# Designing a minibinder against a DUF7426 family protein

The target is a DUF7426 family protein from Brachybacterium massiliense.

Target sequence: MKDLSAFAADTLDINLGRGRKVSIDPPSAADGAKLAALVTLGAAVATNDVNDGVNAIAQNLLKDLDTEGLHRLAVGDAYDTMLEQGWPGKDVETVCTYATYYWTFGEDTADQILESREKGPRGKLRRRGRN

Starting binder sequence: SKALLLKYILQFFAIFLGGGLDFEEVMEEVKKESGNDDFDFETLAKNPELFKKFMKKLKKKYPDKVTEEQVENMLNIRKIIFGQ

The predicted pose of the binder on its target:
Amino acid sequence: MKDLSAFAADTLDINLGRGRKVSIDPPSAADGAKLAALVTLGAAVATNDVNDGVNAIAQNLLKDLDTEGLHRLAVGDAYDTMLEQGWPGKDVETVCTYATYYWTFGEDTADQILESREKGPRGKLRRRGRN
Amino acid sequence: SKALLLKYILQFFAIFLGGGLDFEEVMEEVKKESGNDDFDFETLAKNPELFKKFMKKLKKKYPDKVTEEQVENMLNIRKIIFGQ
Repeated sequence: MKDLSAFAADTLDINLGRGRKVSIDPPSAADGAKLAALVTLGAAVATNDVNDGVNAIAQNLLKDLDTEGLHRLAVGDAYDTMLEQGWPGKDVETVCTYATYYWTFGEDTADQILESREKGPRGKLRRRGRN
Repeated sequence: SKALLLKYILQFFAIFLGGGLDFEEVMEEVKKESGNDDFDFETLAKNPELFKKFMKKLKKKYPDKVTEEQVENMLNIRKIIFGQ
């Protein structure tokens, strides 16, 4: 048996503070393919490349996923953990969104995207501004 | 799930434009004009006229990033998702 454990993907560990911590496993190959499909749809609109193939991707995602399934693409079983612990809906959404960026573009891009999405020009999402 | 799917597509669209698009501010403008105090993204996504207004305001606010063709493409994606 060949040992490849040194090349295995690591978990994504998120800490929102106040005891809200979650560990997210890498998405399955199937869930990863669906995440890539979401990226493809967004890119197609941005680059004006919407066609029958793109429309088919949207229909297949809609057929295969409900709301719970869409959240689970990037966070898997961590979704249930957050719900069982009674996390605010906004915190669940933040984690699902960050994980989605993390698995599709990596940590540096995900951090940058989340910071750039803070309300107002000062970029004040997680740091409480300049304090 | 249809509204959530559209939301993810819109979010990735914004990422490919380089970010910096304040969807919440534009949604608030549409909310005020609609007179609906219980306005959320699902309400916006389900209504083709409200979503069209949202996309046009987004283009007006970010004319250097959002084009008319992209607006039409996003409206078409919504139509496919919701069947209308």

All structures and binding outcomes here are computed predictions, with no experimental measurement behind them.

## Design 1: p.Asn73Lys

Problem: The starting binder is our reference. Does p.Asn73Lys, in helix 5, hurt its binding?

Solution: Yes, predicted binding suffers. Asn73 hydrogen-bonds to target Asn48 and rests against target Val50. The longer lysine keeps only the Val50 contact, so the missing bond is a likely cause. Asn73 stays.

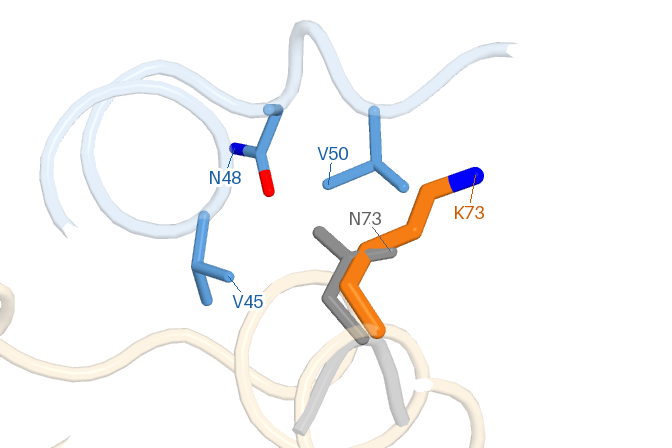
The p.Asn73Lys site, with the old side chain gray, the new one orange, and target Val45, Asn48 and Val50 blue. In every panel, a dashed line is a polar contact in that particular model; only those that persist from model to model count as bonds in the text.

## Design 2: p.Lys2Tyr and p.Phe16Arg

Problem: Imagine a binder differing from the reference only by p.Lys2Tyr and p.Phe16Arg, both in helix 1. How does its affinity compare?

Solution: Predicted affinity is comparable. Tyr2 meets target Leu62 as lysine does. Arg16 gives up phenylalanine's contacts with target Val39, Gly42 and Phe105, keeps Ala43 and adds Ala46. A new hydrogen bond from binder Gln11 to target Tyr101 may offset the losses. Neither substitution is kept.

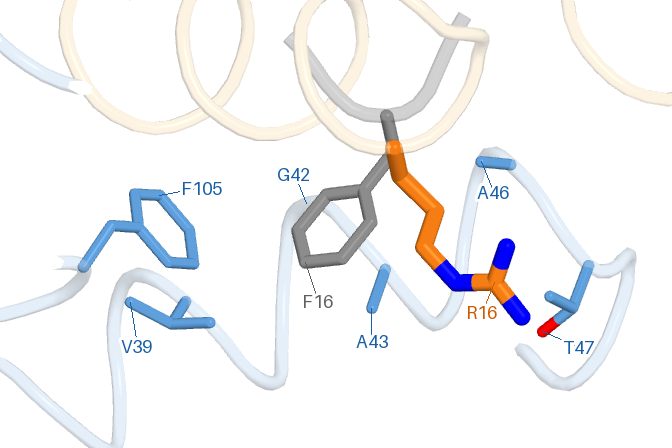
The p.Phe16Arg site with target Val39, Gly42, Ala43, Ala46 and Phe105.

## Design 3: p.Ile81Val

Problem: Is p.Ile81Val, in helix 5, an improvement or a regression?

Solution: Neither; modelled binding is on par with the reference. Isoleucine only grazes target Leu62, while valine sits against it more steadily, apparently too small a difference to matter. Ile81 stays.

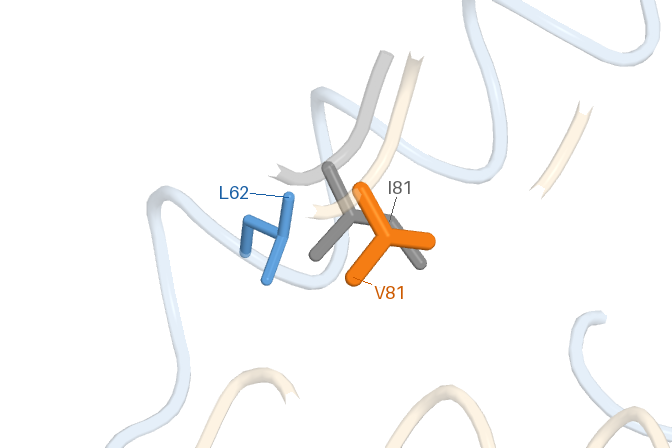
The p.Ile81Val site beside target Leu62.

## Design 4: p.Ile15Leu

Problem: Is the binder likely to gain or lose affinity with p.Ile15Leu, in helix 1?

Solution: Likely neither; affinity is expected to hold. Leucine keeps target Phe105 and Ile113 and trades Tyr101 for Thr109. This largely hydrophobic patch seems to accept either isomer. Ile15 stays.

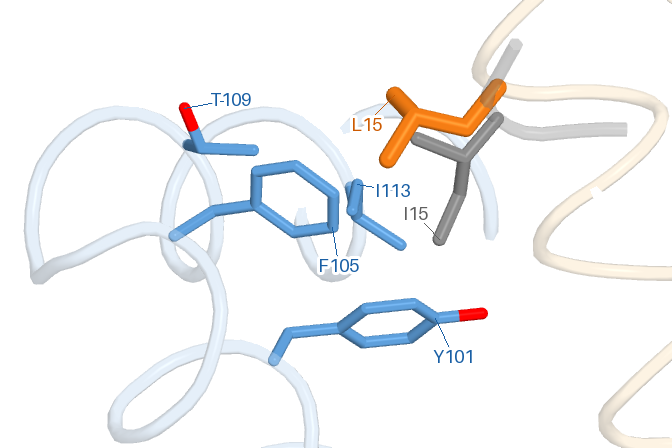
The p.Ile15Leu site with target Tyr101, Phe105, Thr109 and Ile113.

## Design 5: p.Gln11Glu and p.Asn76Lys

Problem: Do p.Gln11Glu in helix 1 and p.Asn76Lys in helix 5 affect binding?

Solution: They seem to: predicted binding improves. Glu11 settles against target Tyr101, which glutamine only brushes. Asn76 has no lasting partner, whereas the longer Lys76 reaches target Val50. Among other shifts, binder Tyr8 gains a hydrogen bond to target Thr100. Either substitution could be responsible, and both enter the new reference.

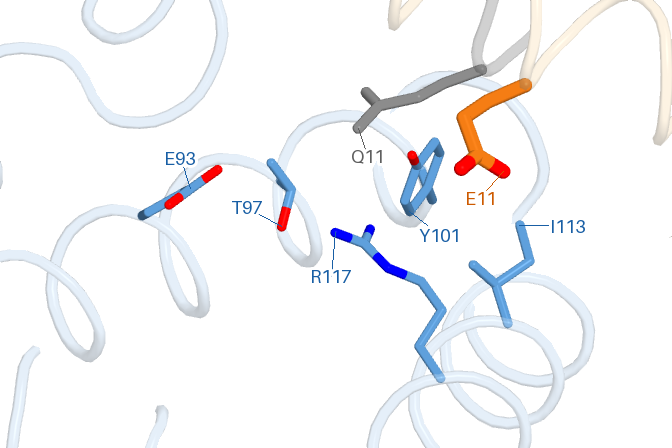
The p.Gln11Glu site with target Thr97, Tyr101 and Arg117.

## Design 6: p.Ile80Val

Problem: Does p.Ile80Val, in helix 5, hurt binding?

Solution: No, it is predicted to help. Ile80 touches target Asn55 and makes a backbone hydrogen bond to target Gln59. Val80 lacks that bond but nestles against both residues, and binder Gln70 gains packing with target Ala46. The smaller side chain may seat the helix better. Val80 joins the reference.

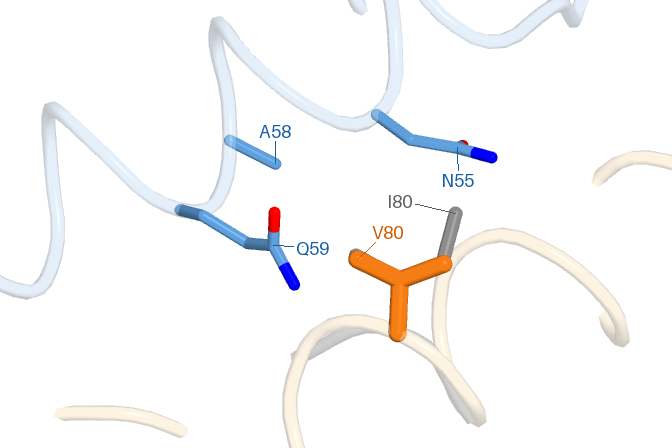
The p.Ile80Val site with target Asn55, Ala58 and Gln59.

## Design 7: p.Tyr8Thr

Problem: Suppose the only change to the reference is p.Tyr8Thr, in helix 1. How does affinity compare?

Solution: Predicted affinity is lower. Tyr8 lies against target Thr97 and Thr100 and hydrogen-bonds to the latter. Threonine contacts only target Leu38. It has a hydroxyl too, but is probably too short to reach Thr100. Tyr8 stays.

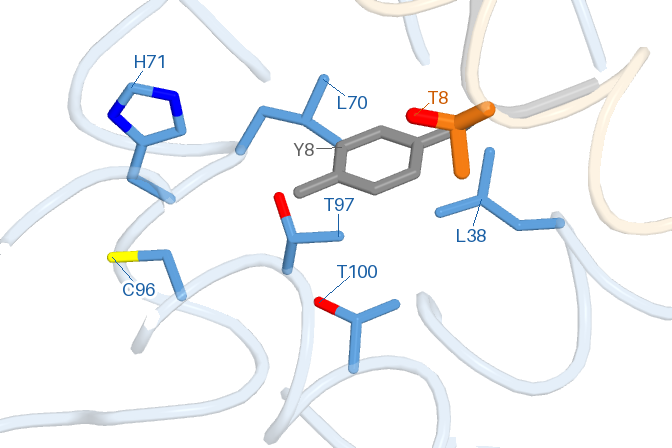
The p.Tyr8Thr site with target Leu38, Thr97 and Thr100.

## Design 8: p.Tyr8Asn

Problem: In terms of binding, is p.Tyr8Asn an improvement or a regression?

Solution: It is a large predicted regression. Asparagine loses tyrosine's contacts with target Thr97 and Thr100, hydrogen bond included, and scarcely reaches target Leu38. A short polar amide probably suits this partly hydrophobic space even less than threonine, which has a methyl group. The reference stands.

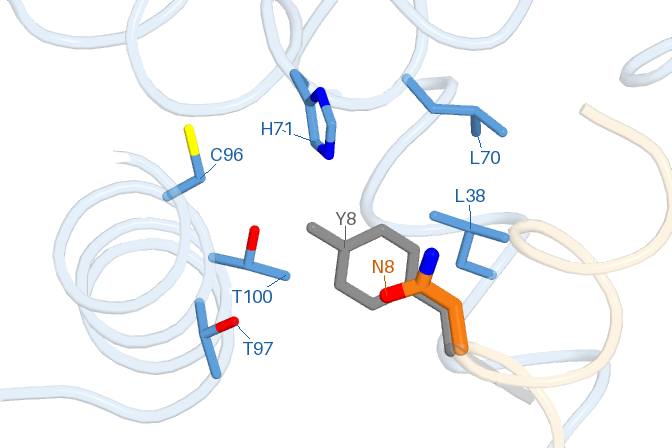
The p.Tyr8Asn site with target Leu38, Thr97 and Thr100.

## Design 9: p.Leu4Ser

Problem: Is p.Leu4Ser, in helix 1, likely to raise or lower affinity?

Solution: It is expected to lower it. Leu4 fits against target Thr67, Leu70 and His71, while the small, polar serine merely skims the first two. Binder Tyr8 also switches its hydrogen bond from target Thr100 to His71. Leucine's bulk may both fill this spot and position the helix, and it stays.

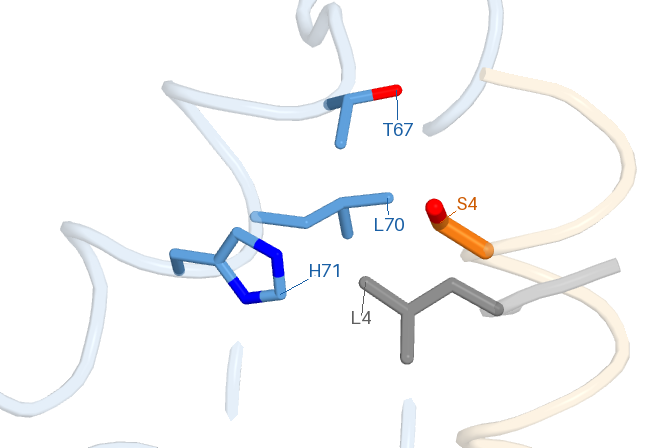
The p.Leu4Ser site with target Thr67, Leu70 and His71.

## Design 10: p.Tyr8Phe, p.Glu11Leu and p.Phe16Asn

Problem: Do p.Tyr8Phe, p.Glu11Leu and p.Phe16Asn, all in helix 1, affect binding?

Solution: They seem to: predicted binding weakens greatly. Phe8 loses the hydrogen bond to target Thr100 and moves to Leu38 and Cys96. Leu11 cannot make glutamate's hydrogen bond to target Tyr101 or its salt bridge with Arg117. Asn16 keeps target Ala43 and Ala46 but loses Val39, Gly42 and Phe105. Any of these losses could contribute, and no substitution is kept.

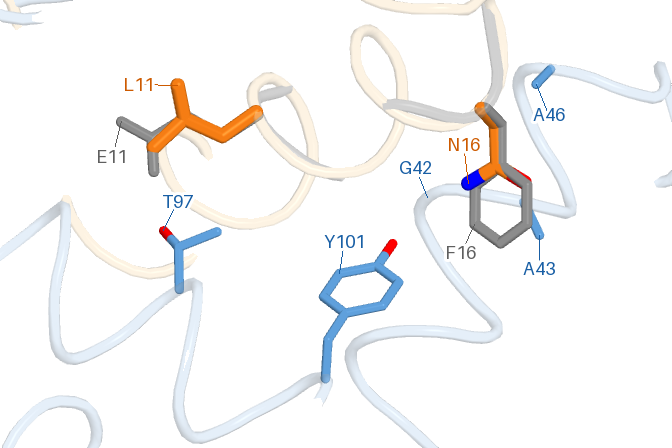
The p.Phe16Asn and p.Glu11Leu sites, with the old binder laid onto the new pose, near target Ala43, Ala46, Thr97 and Tyr101.

## Design 11: p.Met74Ile

Problem: Does p.Met74Ile, in helix 5, hurt binding?

Solution: No, computed binding is essentially unchanged. Both hydrophobic side chains touch target Val45, which seems sufficient even though binder Gln70 loses its packing with target Ala46. Met74 stays.

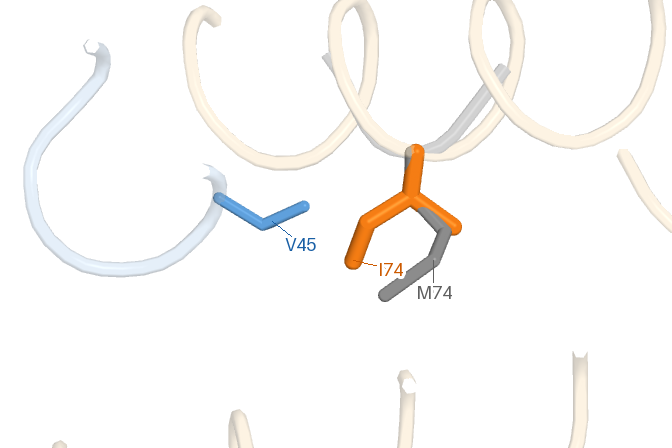
The p.Met74Ile site beside target Val45.

## Design 12: p.Lys7Arg

Problem: Picture the reference with just p.Lys7Arg, in helix 1. How does its affinity compare?

Solution: Predicted affinity is higher. In the reference, Lys7 hardly reaches target Glu93. Arg7 lies near target Arg117, a like charge that would normally repel it, while Glu24 in binder helix 2 gains contact with that same residue. These contacts do not clearly explain the gain. Arg7 is carried forward.

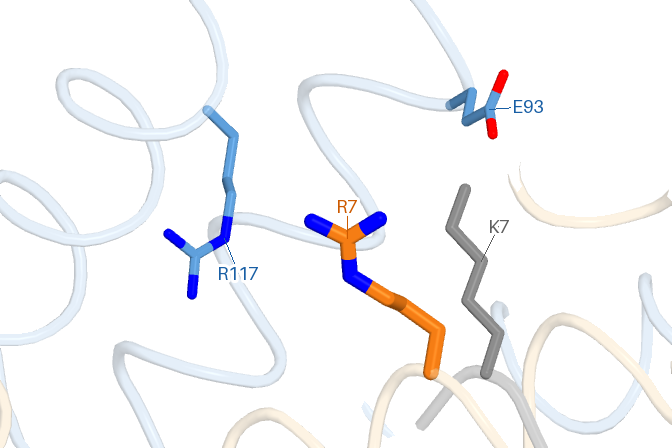
The p.Lys7Arg site with target Glu93 and Arg117.

## Design 13: p.Leu5Pro

Problem: Is p.Leu5Pro, in helix 1, an improvement or a regression?

Solution: It is a regression in modelled binding. Leu5 contacts target Leu62, whereas proline meets target Leu70, and binder Tyr8 slips off target Leu38 and Thr97. Proline lacks a backbone amide hydrogen and may distort the helix. Leu5 stays.

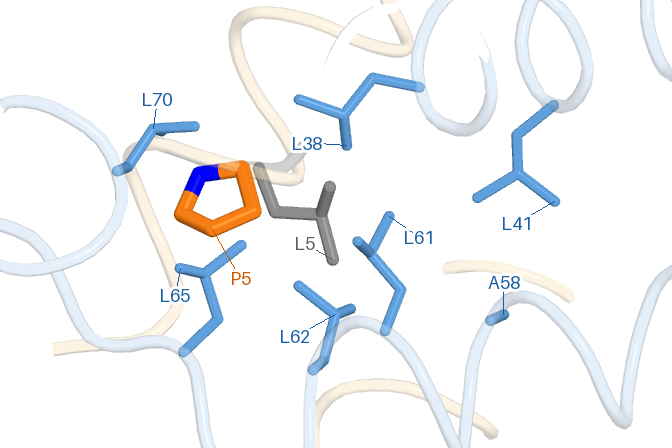
The p.Leu5Pro site with target Leu38, Leu62 and Leu70.

## Design 14: p.Gln84Asn

Problem: Is the binder likely to gain or lose affinity with p.Gln84Asn, at its C-terminus?

Solution: Likely neither; predicted affinity holds. Neither amide makes lasting contact with the target from this loop, so shortening the side chain probably matters little. Gln84 stays.

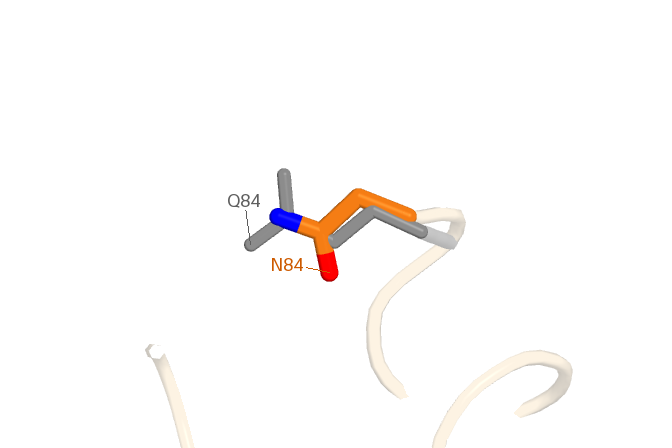
The p.Gln84Asn site, with no target residue close enough to draw.

## Design 15: p.Tyr8Phe, p.Phe23Gln and p.Met74Tyr

Problem: Do p.Tyr8Phe, p.Phe23Gln and p.Met74Tyr, in helices 1, 2 and 5, affect binding?

Solution: They appear to: modelled binding is far weaker. Phe8 keeps much of tyrosine's packing but loses target Tyr101 and the hydrogen bond to Thr100. Gln23 gives up phenylalanine's contact with target Arg117, which binder Glu24 also leaves. Tyr74 touches target Val45 as methionine does. The missing hydroxyl and the lost Arg117 contacts are plausible causes, though neither is isolated. The reference stands.

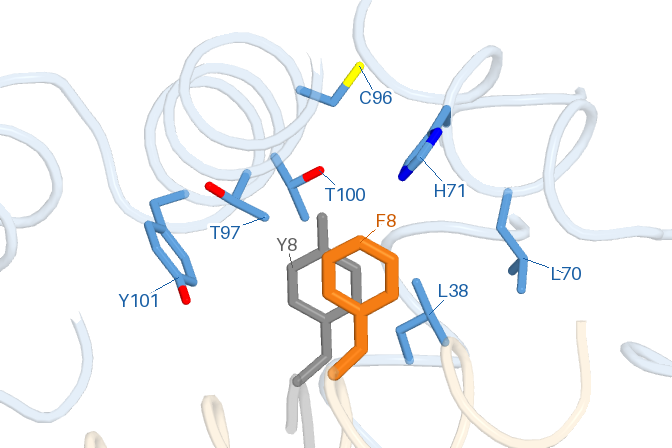
The p.Tyr8Phe site with target Leu38, Thr97, Thr100 and Tyr101.

## Design 16: p.Glu24Asn and p.Asn73Trp

Problem: Do p.Glu24Asn in helix 2 and p.Asn73Trp in helix 5 hurt binding?

Solution: Yes, they are predicted to. Uncharged Asn24 loses glutamate's contact with target Arg117. Bulky Trp73 lies against target Val45 and Val50 but forfeits the hydrogen bond to Asn48. The binder shifts position, and its Glu11 loses the salt bridge with target Arg117. Either substitution may drive this, and neither is kept.

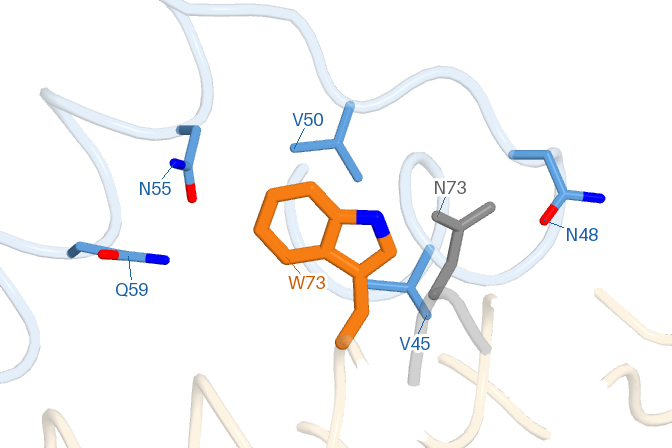
The p.Asn73Trp site with target Val45, Asn48 and Val50.

## Design 17: p.Phe13His

Problem: Imagine that only p.Phe13His, in helix 1, separates a binder from the reference. How does its affinity compare?

Solution: Predicted affinity is much lower. Histidine keeps phenylalanine's contacts with target Val45 and Ala46 and adds Gly42, while binder Tyr8 loses target Leu38. Contacts alone hardly explain so large a drop; burying a polar ring against a nonpolar surface may be the cost. Phe13 stays.

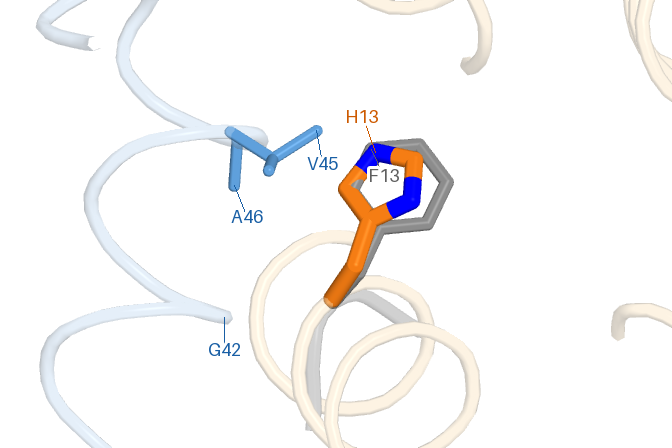
The p.Phe13His site with target Gly42, Val45 and Ala46.

## Design 18: p.Phe16Met, p.Glu24Pro and p.Asn73Ser

Problem: Together, are p.Phe16Met, p.Glu24Pro and p.Asn73Ser, in helices 1, 2 and 5, an improvement or a regression?

Solution: They are an improvement in predicted binding. Hydrophobic Met16 keeps target Ala43, Ala46 and Phe105, though not Val39 or Gly42. Pro24 still touches target Arg117. Ser73 preserves the hydrogen bond to target Asn48 and trades Val50 for Val45. Binder Arg7 now forms a salt bridge with target Glu93 instead of crowding Arg117, which may help. No substitution earns the credit alone, and all are kept.

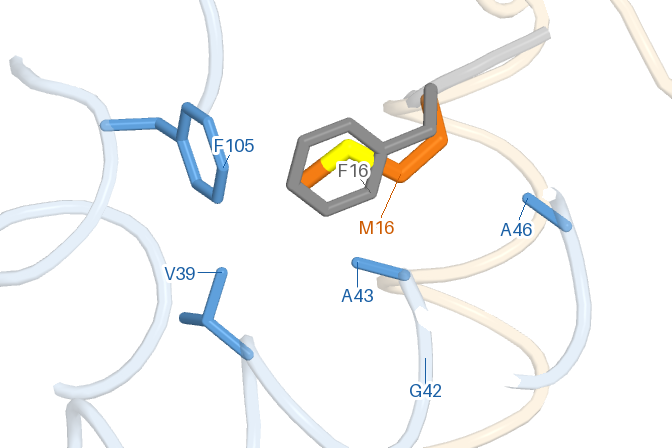
The p.Phe16Met site with target Val39, Gly42, Ala43, Ala46 and Phe105.

## What the predictions favor

Design 18 is the best overall, with a confidently modelled interface and far better predicted binding than the start. It carries p.Lys7Arg, p.Gln11Glu, p.Phe16Met, p.Glu24Pro, p.Asn73Ser, p.Asn76Lys and p.Ile80Val.

Final binder sequence: SKALLLRYILEFFAIMLGGGLDFPEVMEEVKKESGNDDFDFETLAKNPELFKKFMKKLKKKYPDKVTEEQVESMLKIRKVIFGQ

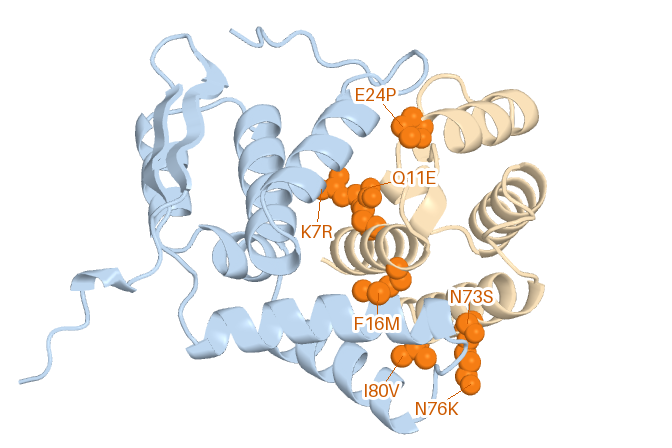
The final complex, with the target pale blue, the binder pale orange and side chains that differ from the start as orange spheres.

The predictions favor a hydrophobic face on binder helix 1, built from Leu4, Leu5, Tyr8, Phe13 and the well-embedded but untested Phe12. Position 8 appears to need both a ring and a hydroxyl that reaches target Thr100. Position 15 accepts isoleucine or leucine, and position 16 need not be aromatic. Alongside this face, binder Arg7 and Glu11 complement target Glu93 and Arg117, and binder Phe23 and Pro24 also rest against that arginine.

On binder helix 5, the favored designs have a compact residue at 73 that hydrogen-bonds to target Asn48, a hydrophobic one at 74, lysine at 76 and valine at 80. The predictions argue against small polar residues at binder positions 4 and 8, proline at 5, histidine at 13, and long or bulky side chains at 73 that give up the bond to target Asn48.